Biochemist: The target is a bacterial heavy metal-binding protein: MITLNVVGMTCNHCVHSVTTALQAVAGVENVSVNLQDGRARVDGKADPQALVRAVEGEGYKAKVLESR

The starting antibody Fv, numbered sequentially along each chain, is: VH: EVQLVESGGGLVQPGGSLRLSCAASGFTSDNSFVHWVRQAPGKGLEWVASIFLLVSVTSYADSVKGRFTISADTSKNTAYLQMNSLRAEDTAVYYCAREPDSSDSDSDGDYAMAYWGQGTLVTVSS VL: DIQMTQSPSSLSASVGDRVTITCRASQSIHKFLAWYQQKPGKAPKLLIYSASSLQSGVPSRFSGSRSGTDFTLTISSLQPEDFATYYCQQYVSIIETFGQGTKVEIK

The two are predicted to dock like this:
Amino acid sequence: MITLNVVGMTCNHCVHSVTTALQAVAGVENVSVNLQDGRARVDGKADPQALVRAVEGEGYKAKVLESR
Amino acid sequence: EVQLVESGGGLVQPGGSLRLSCAASGFTSDNSFVHWVRQAPGKGLEWVASIFLLVSVTSYADSVKGRFTISADTSKNTAYLQMNSLRAEDTAVYYCAREPDSSDSDSDGDYAMAYWGQGTLVTVSS
Amino acid sequence: DIQMTQSPSSLSASVGDRVTITCRASQSIHKFLAWYQQKPGKAPKLLIYSASSLQSGVPSRFSGSRSGTDFTLTISSLQPEDFATYYCQQYVSIIETFGQGTKVEIK
């Protein structure tokens, strides 16, 4: 599981846009985006860099957090 | 222990070029932005450009777009600002700034500019 | 671009005063606002991030608050070392913007 810290999500429409963008990345199996903590949790074998680019393509900032 | 040191400032004629460097020490992660922020004499802070090191995504203020290019060499822990077609209104102290590095904590998700260099002066004058 | 409007542009205060500086965003930025202190000839110093979170090493007399798109920096009891210029900054967008600054001077 890869966790992204996402900044710029200010409403539920923003959450949907981020979710849709992450779901479109190759290797993504499941996406869970939480507006209150700004975390996007991504299951699968997707390239972390592709996930960041997808979020930034929607106009939001993203960093990869260390996964556990 | 984190330090940022800018260099490359100086006096240049209008239309000229300069390349600024921001050397970082104490950073180990590409999972952060590097920012250039400038301050004209007696004026406020103005953001110039940013790069997200991990994927080299860049952004620019409208006032510098097409003239300035931000880049980085992560193997040297150094970011650069290439400034072309310089104008008198580009005269400023140029700071580099970075966010906190992540280690293994969820609290590292904040994007505020926690680390700043001491700045390098660029003077554009005939 | 998101515009950040600070008020006042300057103020005069005495040691021990409670000082309040306001910053308004032109659109929603949620909590993604930082406050910086800058002394003459020095780089800015981060005071507050996420609207109200105190940066490590910053004295507890500094606090931040948010009401919608209005943000406030408060110094509960002004000290001699607090005479400086203060800037707000939104970081919600990949296009960063600062307020114009508030100079706090000794009365």

Structural biologist: Every structure we discuss, and every gain, loss or tie, is a computed estimate rather than a measurement.

Biochemist: What comes of heavy-chain Asp104Tyr and Tyr111Phe with light-chain Phe32Tyr?

Structural biologist: The modelled interface improves, making this the working design. In heavy-chain CDR-H3, Tyr104 lies against target Arg68, where aspartate had no steady partner. Phe111 gives up the hydroxyl's hydrogen bonds but adds packing against target Asn5 and Ala62, keeping Val7, Lys61 and Lys63. Light-chain residue 32 still meets target Val7. The added packing may explain the gain, though no swap is tested alone.

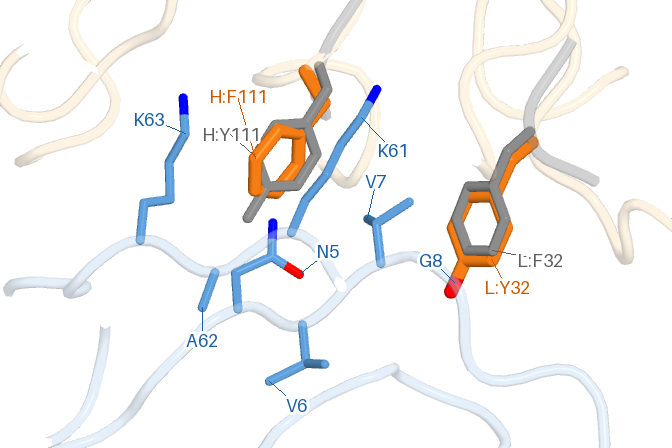
Heavy-chain Tyr111Phe and light-chain Phe32Tyr near target Val7, Lys61 and Lys63, with old side chains gray, new ones orange and target residues blue. The close-ups each come from a single predicted structure, whose polar contacts are dashed; the text counts only contacts that most of the models share.

Biochemist: And heavy-chain Asn31Glu, Val55Tyr and Tyr104Asn?

Structural biologist: The modelled interface deteriorates sharply, with no reliable placement of the antibody. In the working design, Asn31 hydrogen-bonds to the backbone of target Val64, and Val55 sits against target Gln49, Val52 and Arg53. Glutamate lacks asparagine's donor group and tyrosine may crowd that helix, but both are guesses.

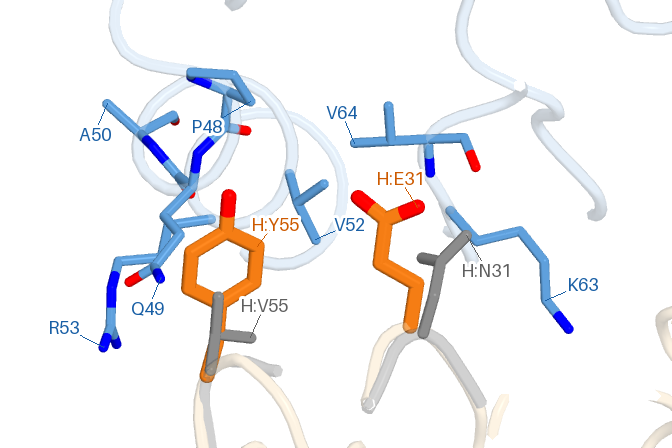
Heavy-chain Val55Tyr and Asn31Glu, laid onto the earlier pose, near target Gln49, Arg53 and Val64.

Biochemist: What about heavy-chain Val55Trp and Asp110Ser with light-chain Val92Phe?

Structural biologist: Again the modelled interface deteriorates badly, and the docking is uncertain. The swaps replace an aspartate that hydrogen-bonds to target Asn5 and enlarge valines beside the target's helix and Gly8. Excess bulk is a plausible cause.

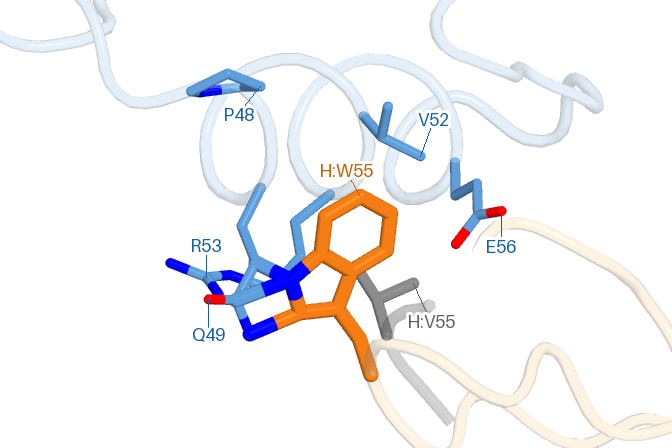
Heavy-chain Val55Trp near target Gln49, Val52 and Arg53.

Biochemist: Suppose we take heavy-chain Ser32Tyr and Tyr104Val with light-chain Tyr91Asn?

Structural biologist: That brings a large deterioration in the modelled interface, with no trustworthy arrangement to inspect. Beforehand, Ser32 grazes target Lys63, Tyr104 meets target Arg68, and Tyr91's backbone bonds to target Lys61. I can't say which change matters.

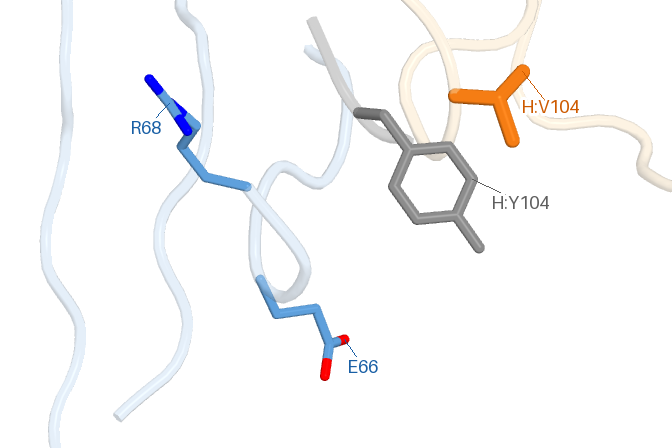
Heavy-chain Tyr104Val near target Glu66 and Arg68.

Biochemist: How do heavy-chain Phe33Tyr and Ser103Tyr fare with light-chain Val92Asn?

Structural biologist: They improve the modelled interface and join the working design. Tyr33 keeps its packing against target Lys61 and adds a hydrogen bond to target Glu56. Tyr103 trades a backbone bond with target Glu66 for packing against Glu66 and Arg68, whose long side chains can suit a ring. Asn92 only brushes target Gly8, where valine packed.

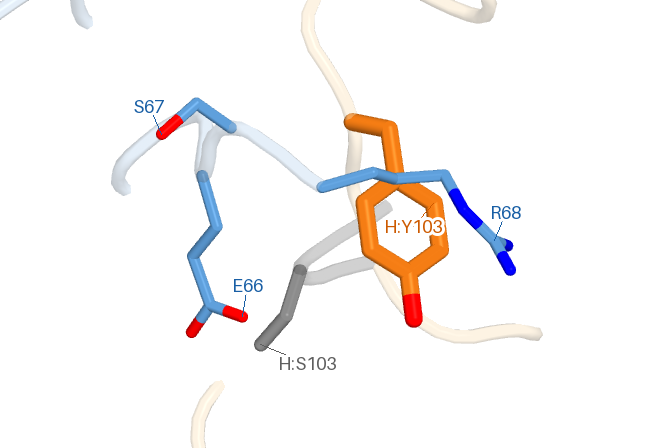
Heavy-chain Ser103Tyr near target Glu66 and Arg68, with the old binder laid onto the new pose.

Biochemist: What follows from heavy-chain Phe111Tyr with light-chain Ser28Asn and Ser93His?

Structural biologist: The modelled interface deteriorates markedly. Tyr111 regains hydrogen bonds to the target backbone but loses packing against target Asn5 and Ala62. His93 drops serine's backbone bond to target Lys61, while residue 28 stays peripheral. Added hydrogen bonds need not mean a better fit.

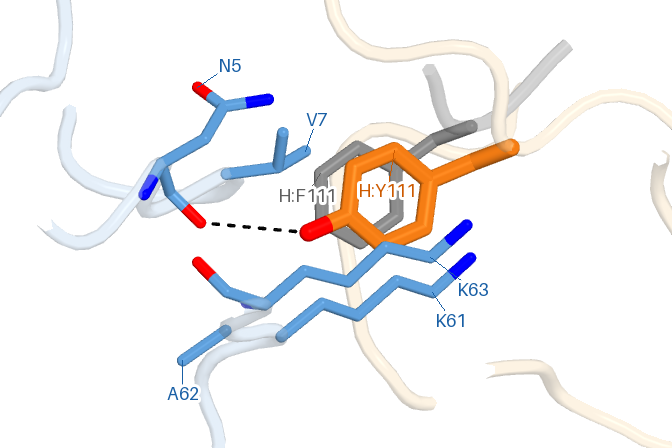
Heavy-chain Phe111Tyr near target Asn5, Lys61, Ala62 and Lys63.

Biochemist: And heavy-chain Val55Thr with Val57Tyr?

Structural biologist: Here the modelled interface improves greatly, and both enter the working design. These CDR-H2 residues converge on target Glu56. Threonine, similar in size to valine, keeps packing against the helix and adds a hydrogen bond to that glutamate. Tyr57 rests on it and bonds to its backbone, where valine hardly reached. Heavy-chain Leu54 and Ser105 gain backbone bonds to target Gln49 and Glu66, probably helping offset those lost by heavy-chain Tyr33 and light-chain Ser93.

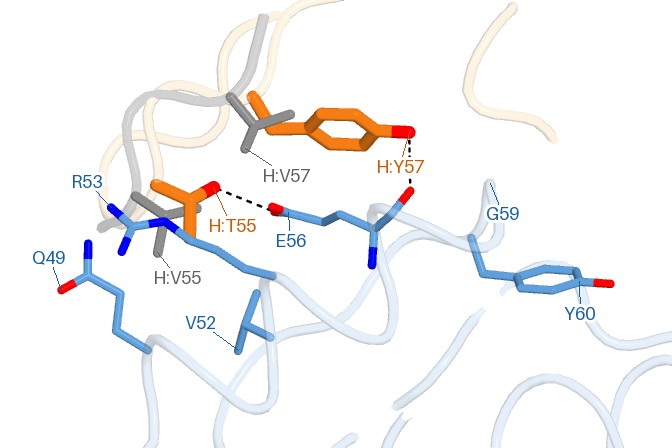
Heavy-chain Val55Thr and Val57Tyr near target Val52, Arg53 and Glu56.

Biochemist: What about heavy-chain Tyr57Phe, Tyr103His and Asp108Asn?

Structural biologist: The modelled interface holds about level, so the working design stays. Phe57 still packs against target Glu56, without the hydrogen bond. His103 exchanges tyrosine's contacts along target Asn5, Lys63 and Leu65 for a side-chain bond to Glu66, and residue 108 remains marginal. The contacts don't explain why these losses cost so little.

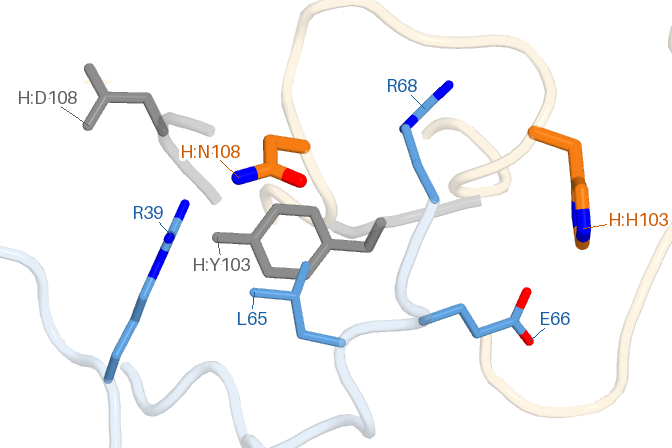
Heavy-chain Tyr103His and Asp108Asn near target Arg39, Leu65 and Glu66, with the old binder laid onto the new pose.

Biochemist: How about heavy-chain Asn31Tyr and Tyr104Phe?

Structural biologist: A steep deterioration of the modelled interface follows. Tyr31 packs against target Val64 and Glu66 but forfeits the bond to Val64's backbone. Phe104 only skims the target's tail, where tyrosine packed against Glu66 and Arg68, and heavy-chain Asp106 loses its salt bridge to Arg68. The polar groups at 31 and 104 may help hold this region together.

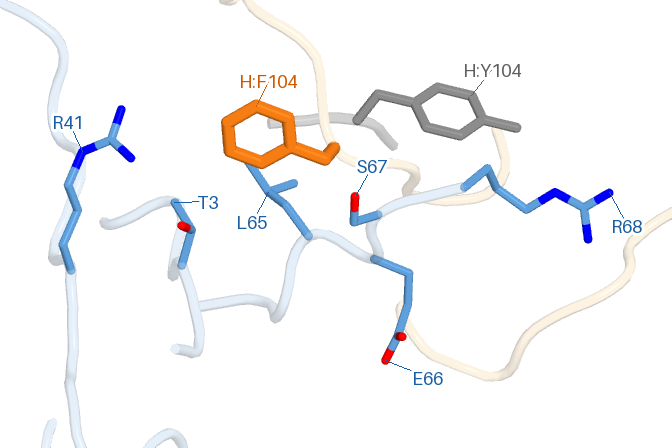
Heavy-chain Tyr104Phe near target Leu65, Glu66 and Arg68.

Biochemist: And heavy-chain Phe52Met with Ser105Asp?

Structural biologist: The modelled interface is essentially unchanged, and neither is kept. Methionine preserves the hydrophobic contact with target Val52, meeting Glu56 instead of Lys63. Asp105 loses serine's hold on target Leu65 and Glu66, but new hydrogen bonds from heavy-chain Tyr33 may compensate.

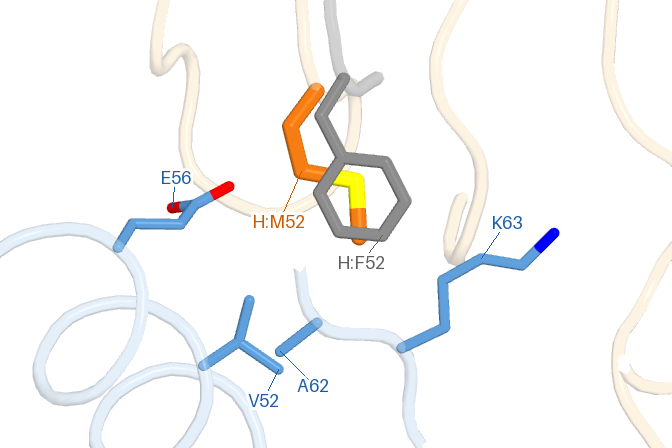
Heavy-chain Phe52Met near target Val52, Glu56 and Lys63.

Biochemist: What of heavy-chain Ser107Ala with light-chain Tyr32Asp?

Structural biologist: They leave the modelled interface much as it is, and aren't carried forward. Residue 107 shifts its backbone bond from target Arg39 to Asn5 and gains packing there and at Leu65. Asp32 largely gives up tyrosine's contact with target Val7. The effects may cancel.

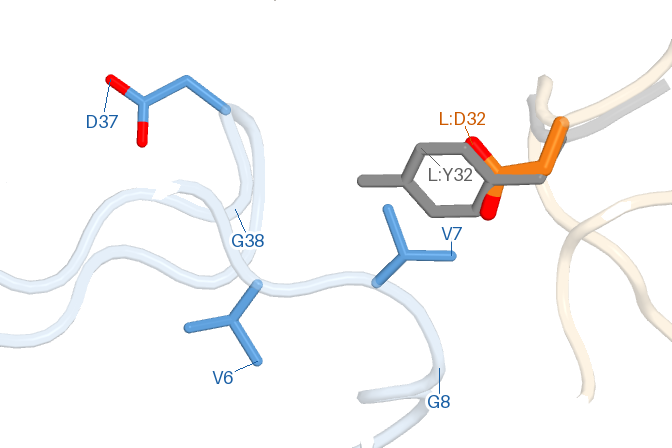
Light-chain Tyr32Asp near target Val7 and Gly8.

Biochemist: Where do heavy-chain Tyr57Val, Tyr104Asp and Phe111Tyr lead?

Structural biologist: With those three reversions, the modelled interface deteriorates. Val57 loses the bond to target Glu56's backbone, and Asp104 finds no lasting partner in place of target Glu66 and Arg68. Tyr111's hydrogen bonds to the target backbone apparently cannot make up the difference.

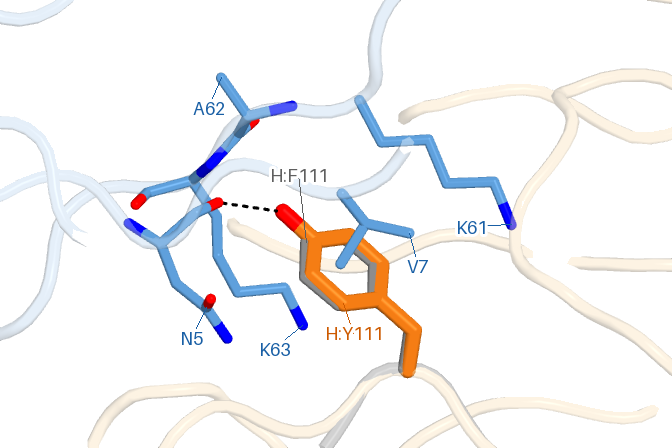
Heavy-chain Phe111Tyr among target Asn5, Val7, Ala62 and Lys63.

Biochemist: And heavy-chain Thr55Ala and Phe111Leu with light-chain Glu96Thr?

Structural biologist: The modelled interface deteriorates severely, and no dependable binding position emerges. Gone are the hydroxyl that bonds to target Glu56, the ring across the target's strands and the charge that pairs with target Lys61. Any of these losses could matter.

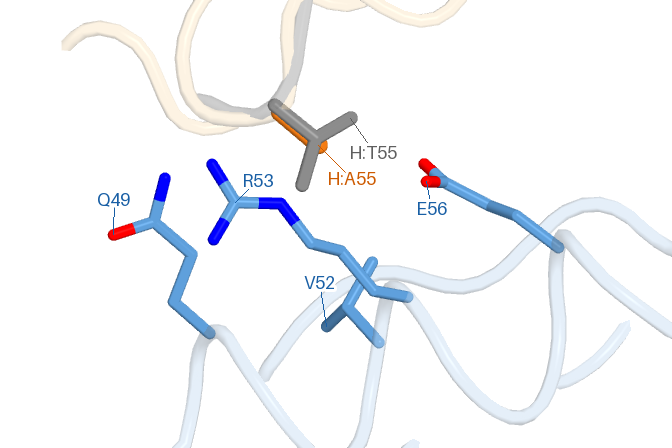
Heavy-chain Thr55Ala, laid onto the earlier pose, near target Val52, Arg53 and Glu56.

Biochemist: What about heavy-chain Ser105Asn with light-chain His30Tyr and Ser93Trp?

Structural biologist: The modelled interface deteriorates substantially. Tyr30 gains a bond to the backbone of target Gln36, which histidine only grazed, but Trp93 has no more grip on target Lys61 than serine. Asn105 and heavy-chain Tyr103 both lose their hold on target Leu65 and Glu66. Similar losses accompany the neutral Ser105Asp design, so they aren't a full explanation.

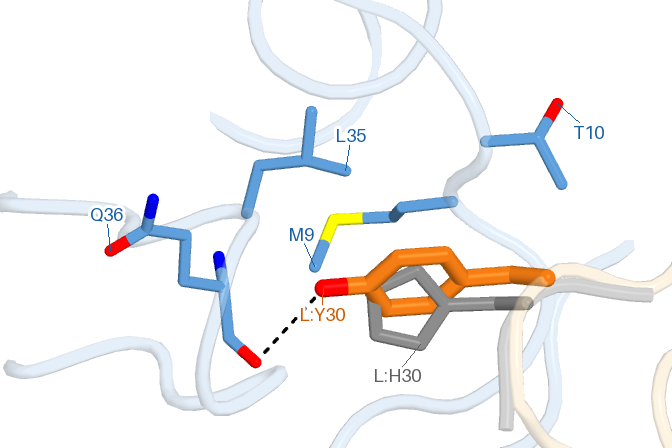
Light-chain His30Tyr near target Thr10, Leu35 and Gln36.

Biochemist: And heavy-chain Phe52Arg with light-chain Ser28Thr and Tyr91Leu?

Structural biologist: The deterioration in the modelled interface is large. Arg52 forms a salt bridge with target Glu56 but abandons packing against Val52, which phenylalanine and methionine both provide. Leu91 loses the backbone bond to target Lys61, and Thr28 loses a faint contact with target Thr10. The new charge pair seems insufficient compensation.

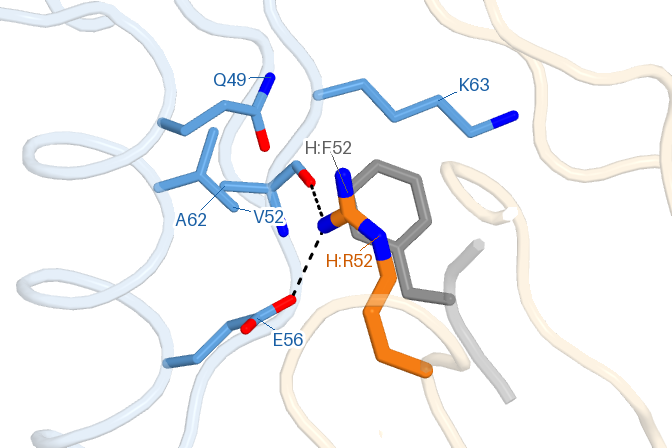
Heavy-chain Phe52Arg near target Val52, Glu56 and Ala62.

Biochemist: Which design comes out best overall?

Structural biologist: The working design, whose confidently modelled interface improves greatly on the start. It carries heavy-chain Phe33Tyr, Val55Thr, Val57Tyr, Ser103Tyr, Asp104Tyr and Tyr111Phe, with light-chain Phe32Tyr and Val92Asn: VH: EVQLVESGGGLVQPGGSLRLSCAASGFTSDNSYVHWVRQAPGKGLEWVASIFLLTSYTSYADSVKGRFTISADTSKNTAYLQMNSLRAEDTAVYYCAREPDSYYSDSDGDFAMAYWGQGTLVTVSS VL: DIQMTQSPSSLSASVGDRVTITCRASQSIHKYLAWYQQKPGKAPKLLIYSASSLQSGVPSRFSGSRSGTDFTLTISSLQPEDFATYYCQQYNSIIETFGQGTKVEIK

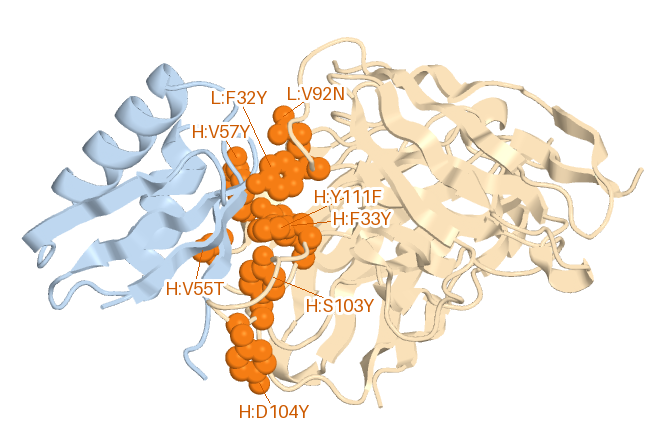
The whole final complex, target pale blue and binder pale orange, with side chains that differ from the start as orange spheres.

Biochemist: So what does this target want from a binder?

Structural biologist: Against the target's helix, around Val52 and Glu56, the predictions favor a hydrophobic heavy-chain residue 52, a compact hydroxyl-bearing 55 and an aromatic 57. Across its strands, they favor heavy-chain Phe111, with heavy-chain Glu99 and light-chain Glu96 pairing with target Lys63 and Lys61. Toward its tail, they favor heavy-chain Asn31 at Val64, and heavy-chain Tyr103, Tyr104 and Asp106 along Leu65 to Arg68.

They disfavor designs with large rings at heavy-chain 55 or light-chain 93, arginine at heavy-chain 52, or replacements for heavy-chain Asn31, Tyr104 and Phe111 or light-chain Tyr91. Since swaps always come in groups, each preference is an inference.